The starting design is a nanobody of 117 residues that sits against the strands and nearby loops of a Streptomyces polyketide cyclase.

Target sequence: MTATEHEIFVNVPVQNVWATLTDPAHRQRWYGAGELTVEVEEPMRTFAFRSGSGLVGFTLQIGPGGTRVLLRETERSPRDWDAALAEISEVAQSLS

Starting nanobody: EVQLVESGGGLVQTGGSLRLSCTASGSISIFFFMGWYRQVPGTQYELVAGILKSGSPLYEDSVKGRFTISRDNAKNTLYLQMNSLKPEDTGMYYCAGWIFRDASSSWGQGTQVTVSS

Residues are numbered sequentially along each chain, not by an antibody scheme. The structures and binding effects described here are computed predictions, not measurements.

The binder's CDR3 lies across the target's strands, with W98 against target A3, R72 and T74, F100 on a largely nonpolar patch, and R101 paired with target E42. From CDR1, F32 touches target V40 and F33 covers target G54, L55 and T74. CDR2 lies near target S53, while framework residues reach the target's N-terminus, T74 and E75. Each candidate adds one mutation to the working design, the best so far.

## Candidate 1: W98->Y

With W98->Y in CDR3, predicted binding is stronger. Tyrosine keeps the contact with target T74 but gives up A3 and R72. Elsewhere, binder Q44 reaches target R76, and binder Y59 gains a backbone hydrogen bond with target S53. The smaller ring may let the nanobody settle differently. Y98 joins the working design.

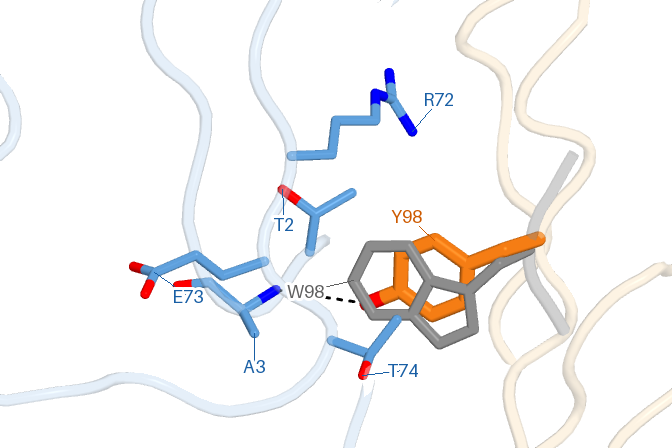
W98->Y near target A3, R72 and T74, with the old side chain gray, the new one orange and target residues blue. These views use one predicted model apiece and draw its polar contacts as dashes; the discussion ignores those that don't recur across predictions.

## Candidate 2: R101->Q

Predicted binding is weaker for R101->Q, also in CDR3. Arginine forms a salt bridge with target E42, despite lying near the like-charged target R45. Neutral glutamine offers E42 a hydrogen bond instead, probably a poorer substitute, and the contacts just gained by binder Q44 and Y59 disappear. R101 stays.

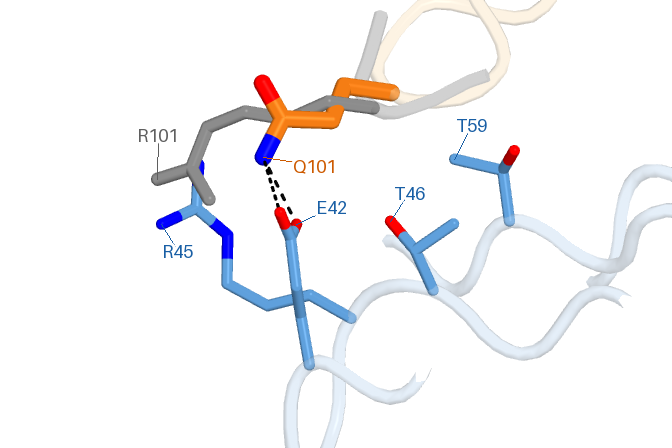
R101->Q beside target E42 and R45.

## Candidate 3: F32->S

F32->S in CDR1 makes the nanobody more likely to bind, by the model. Phenylalanine rests against target V40, whereas serine only grazes V40 and L55. The contacts do not explain the gain, though the ring is evidently dispensable. S32 is carried forward.

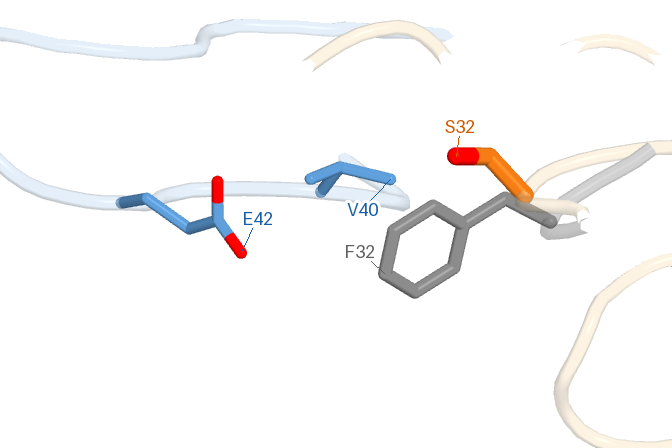
F32->S near target V40 and E42.

## Candidate 4: S105->T

Adding a methyl group in CDR3 with S105->T weakens predicted binding. Both side chains hydrogen-bond to target R72, but the backbone bond to R72 passes from binder A103 to I99 and S104, and A103 leaves target L70. The branched threonine may push the loop into a less favorable shape. Serine is retained.

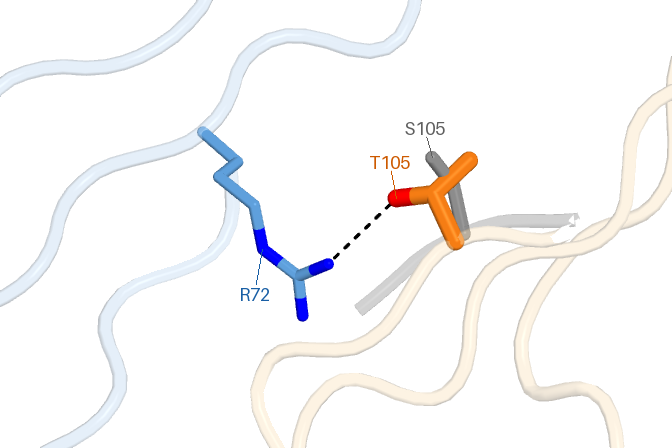
S105->T next to target R72.

## Candidate 5: F100->V

F100->V in CDR3 leaves the design far less likely to bind, by the model. Phenylalanine covers target A48, L55, G57 and T74, and its backbone hydrogen-bonds to target T59. With valine, no reliable bound arrangement emerges. Small target side chains leave room for a broad ring, a space valine probably cannot fill.

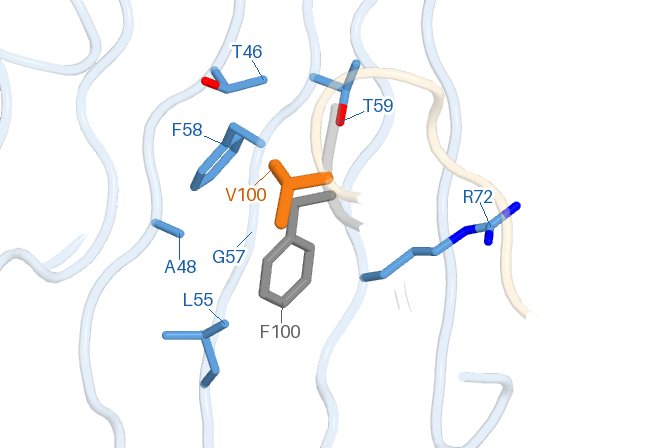
F100->V among target A48, L55, G57 and T59.

## Candidate 6: Y98->N

Predicted binding is much weaker after Y98->N. Tyrosine lies against target T74, while the asparagine variant cannot be placed with confidence. A short polar amide seems unable to replace the ring.

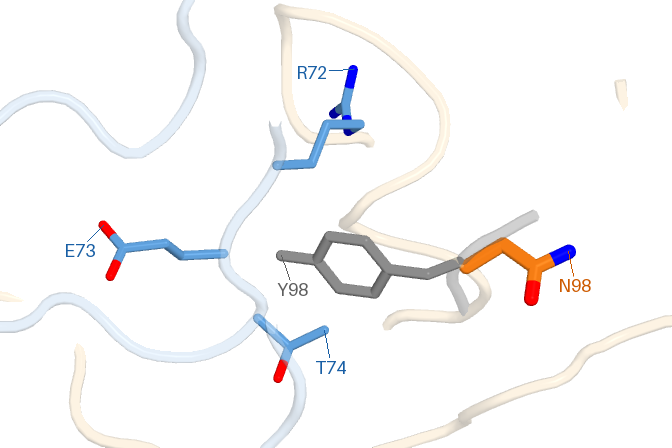
Y98->N near target R72, E73 and T74, with the variant laid onto the earlier design's pose.

## Candidate 7: Y98->S

Y98->S also gives much weaker predicted binding. Serine has a hydroxyl but no ring to lay against target T74, and the complex becomes uncertain. A hydroxyl alone is apparently not enough.

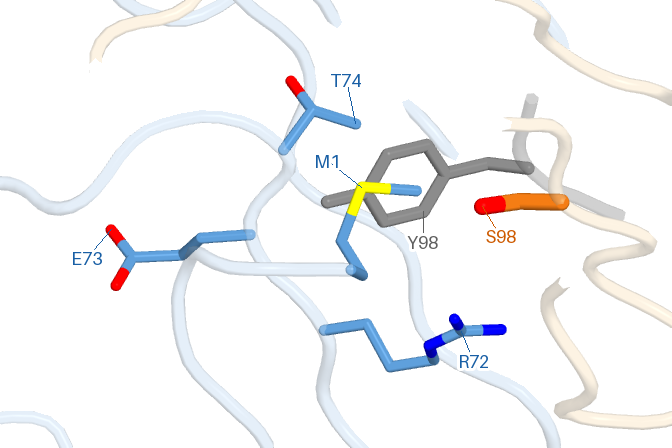
Y98->S near target M1, R72 and T74.

## Candidate 8: R101->Y

By the model, R101->Y is far less likely to bind. In the working design, arginine pairs with target E42, lies along target R45 and makes a backbone hydrogen bond there. Tyrosine supplies bulk without charge and yields no dependable complex, suggesting that size cannot replace the salt bridge.

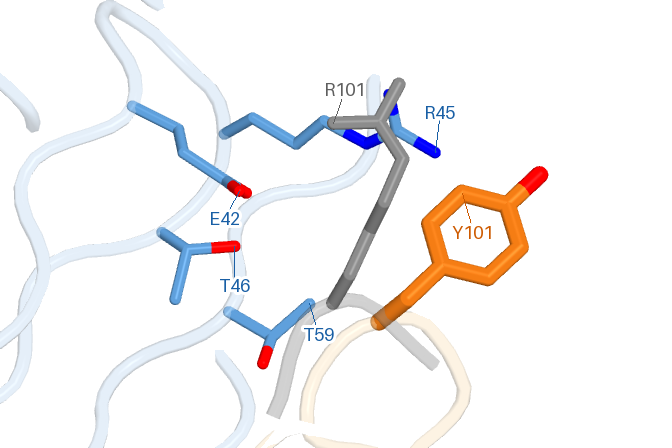
R101->Y beside target E42 and R45.

## Candidate 9: R101->E

Reversing the charge with R101->E makes predicted binding much weaker, and the model finds no convincing placement. Glutamate might in principle suit target R45, but it would repel target E42. All three replacements point to E42 as the partner that matters.

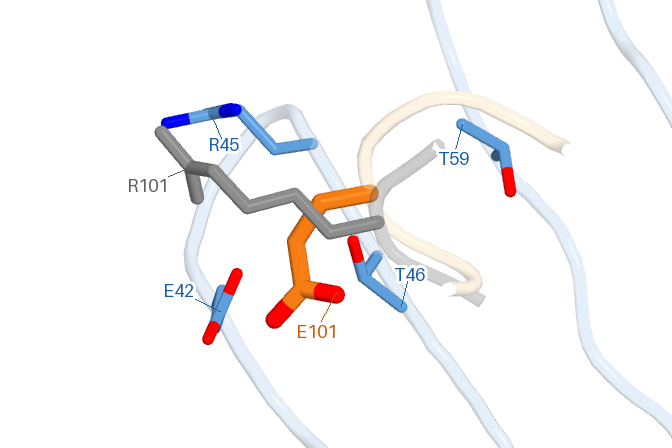
R101->E near target E42, R45 and T46.

## Candidate 10: L52->Y

For L52->Y in CDR2, predicted binding is much weaker. Tyrosine keeps leucine's contacts with target E39 and L55, adds target R50 and G54, and hydrogen-bonds to that glycine's backbone. Yet binder L47 loses target S53, and CDR3 contacts shift around target R72. The larger ring may disturb the overall fit, so more contacts need not mean a better design. L52 remains.

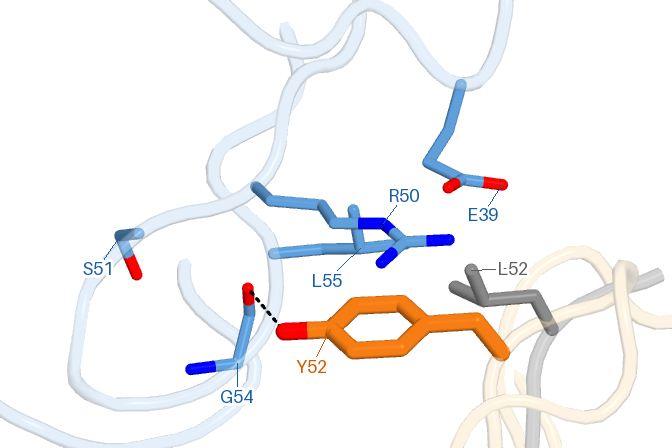
L52->Y among target E39, R50, G54 and L55.

## Candidate 11: A103->G

A103->G in CDR3 is far less likely to bind, by the model. The backbone hydrogen bond to target R72 survives, but alanine's contacts with target T59 and L70 vanish. That methyl group probably fills a small recess, and glycine may also loosen the loop.

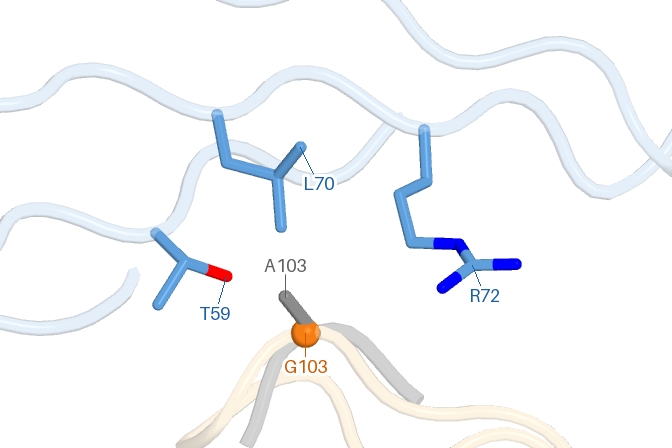
A103->G beside target T59, L70 and R72.

## Candidate 12: Y98->A

Y98->A weakens predicted binding sharply, leaving no trustworthy bound structure. Alanine is nonpolar but tiny beside the tyrosine that meets target T74. Only tryptophan and tyrosine have supported a complex here, which suggests a need for aromatic bulk.

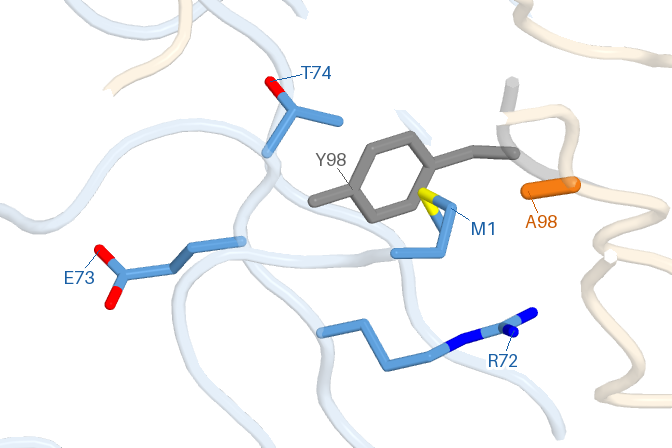
Y98->A near target R72, E73 and T74.

## Candidate 13: Y59->D

Predicted binding is stronger with Y59->D in CDR2. Both residues merely brush target S53. Nearby, binder L58 gains contact with target L55, while binder F33 loses target G54. These small shifts offer no clear explanation. D59 enters the working design alongside S32 and Y98.

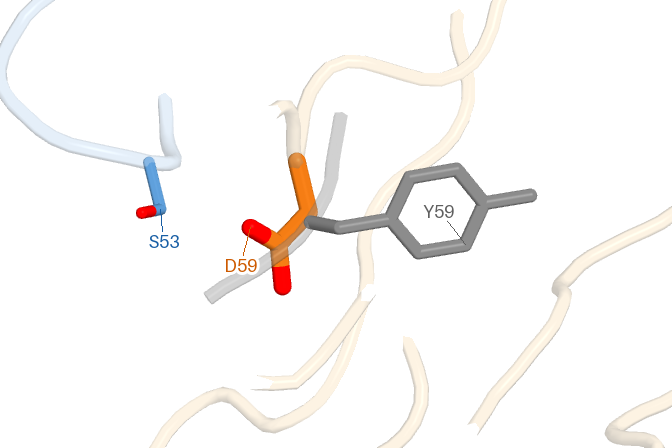
Y59->D near target S53.

## Candidate 14: F100->Q

With F100->Q, the design is far less likely to bind, by the model, and its position on the target is unresolved. Glutamine is longer than valine but brings a polar amide to the patch at target A48, L55 and G57. Together, the two variants suggest this site needs both breadth and nonpolar character.

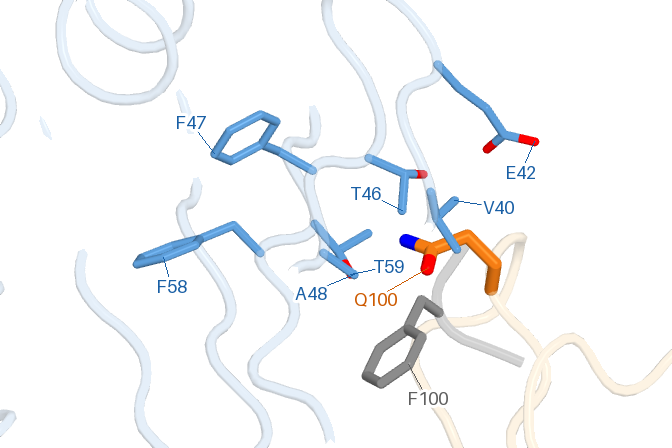
F100->Q near target T46, A48 and T59, with the variant laid onto the earlier design's pose.

## Candidate 15: D59->E

D59->E leaves predicted binding about the same. The longer acid reaches target S53 and hydrogen-bonds to it, while binder L58 trades its packing against target R50 for a backbone hydrogen bond. Either acid seems acceptable, and D59 is kept.

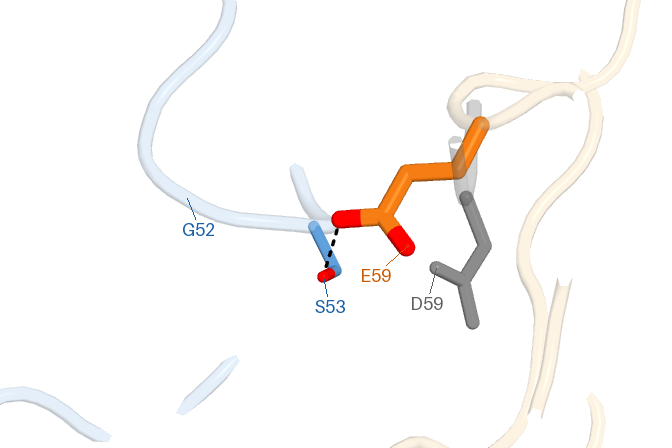
D59->E beside target G52 and S53.

## Candidate 16: A103->V

Enlarging the side chain with A103->V makes predicted binding much weaker. Valine touches target T59 and R72, but loses target L70 and the backbone hydrogen bond to R72. Its branches probably hold the loop too far out, and a new contact between binder Y98 and target R72 does not compensate.

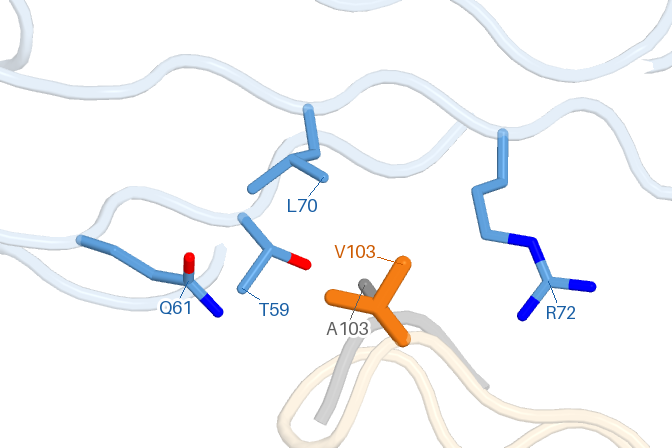
A103->V among target T59, L70 and R72.

## Candidate 17: A103->G

A103->G, now in the design carrying D59, gives weaker predicted binding, though the drop is smaller than before. Glycine again keeps the backbone bond to target R72 and loses target T59 and L70; this time binder Y98 also reaches R72. Alanine appears to be the size that fits, and it stays.

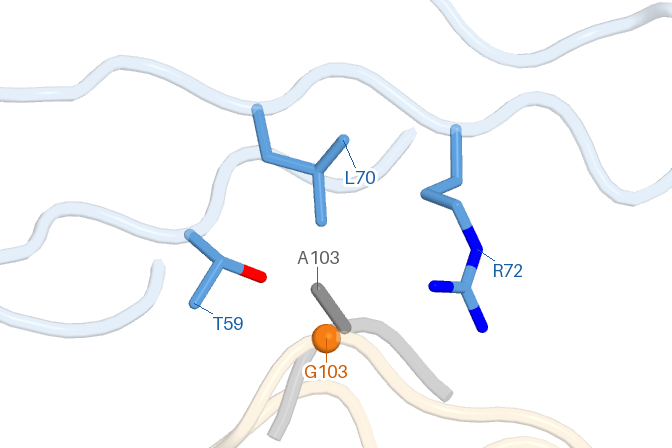
A103->G near target T59, L70 and R72.

## Candidate 18: L58->A

Predicted binding is essentially unchanged by L58->A in CDR2. Leucine lies across target R50, S53, G54 and L55, whereas alanine only skims S53. Binder F33 regains target G54, which may offset the loss, or leucine's contacts may simply be worth little. The working design keeps leucine.

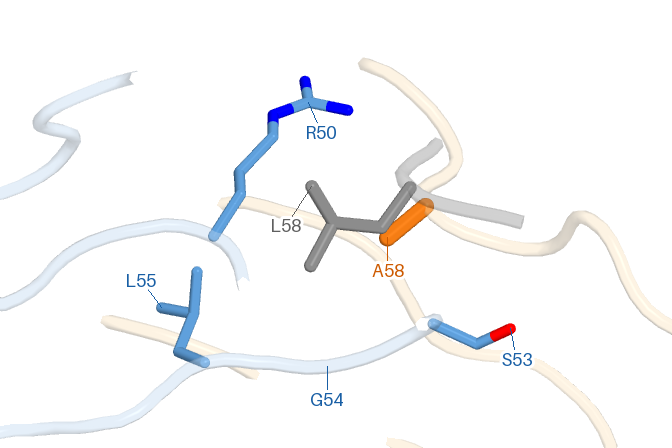
L58->A near target R50, S53, G54 and L55.

## Candidate 19: L58->M

L58->M is more likely to bind, by the model. Methionine touches the same target residues as leucine and adds a backbone hydrogen bond with target R50. Binder F33 regains target G54, although binder Q44 loses a hydrogen bond to target R76. Since alanine is tolerated, the gain may come from a flexible, unbranched chain letting CDR2 settle, more than from bulk. M58 is adopted.

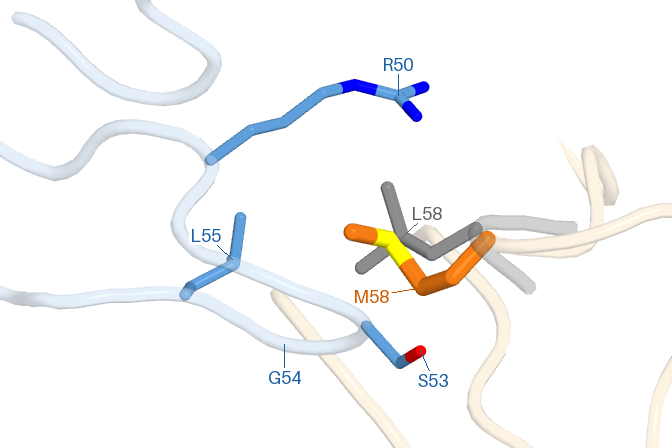
L58->M against target R50, S53, G54 and L55.

## What this target wants

Candidate 19 is the best design overall, combining F32->S, L58->M, Y59->D and W98->Y. Its predicted binding is much stronger than the starting design's, and its interface is modelled with confidence.

Final nanobody: EVQLVESGGGLVQTGGSLRLSCTASGSISIFSFMGWYRQVPGTQYELVAGILKSGSPMDEDSVKGRFTISRDNAKNTLYLQMNSLKPEDTGMYYCAGYIFRDASSSWGQGTQVTVSS

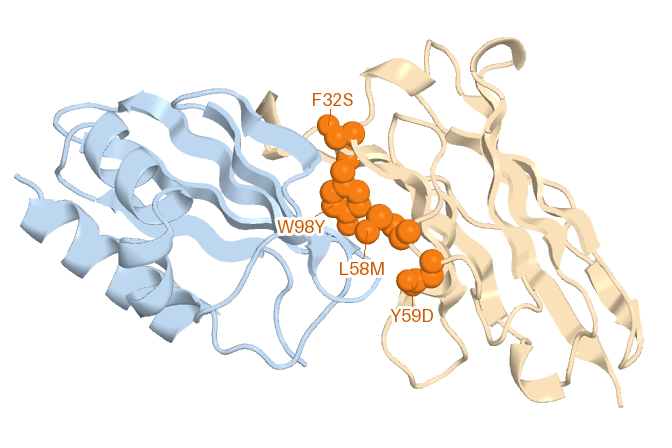
The whole final complex, with the target pale blue, the binder pale orange and side chains that differ from the start as orange spheres.

The predictions favor an interface carried by CDR3: tyrosine at binder position 98 against target T74, phenylalanine at 100 over target A48, L55 and G57, and arginine at 101 paired with target E42. Alanine at 103 fits against target T59 and L70 while its backbone bonds to R72, and serine is preferred to threonine at 105.

Around that core, they favor serine at binder position 32, leucine at 52, methionine at 58 and an acid at 59, where aspartate hydrogen-bonds to target S53 in the final model. Binder F33, Y37, Q44, Y45 and L47 also make contact, but their preferences are untested.

The changes to avoid, by these predictions, are removing the ring at binder position 98 or 100, losing the positive charge at 101, shrinking or enlarging alanine at 103, and placing a bulky tyrosine at 52.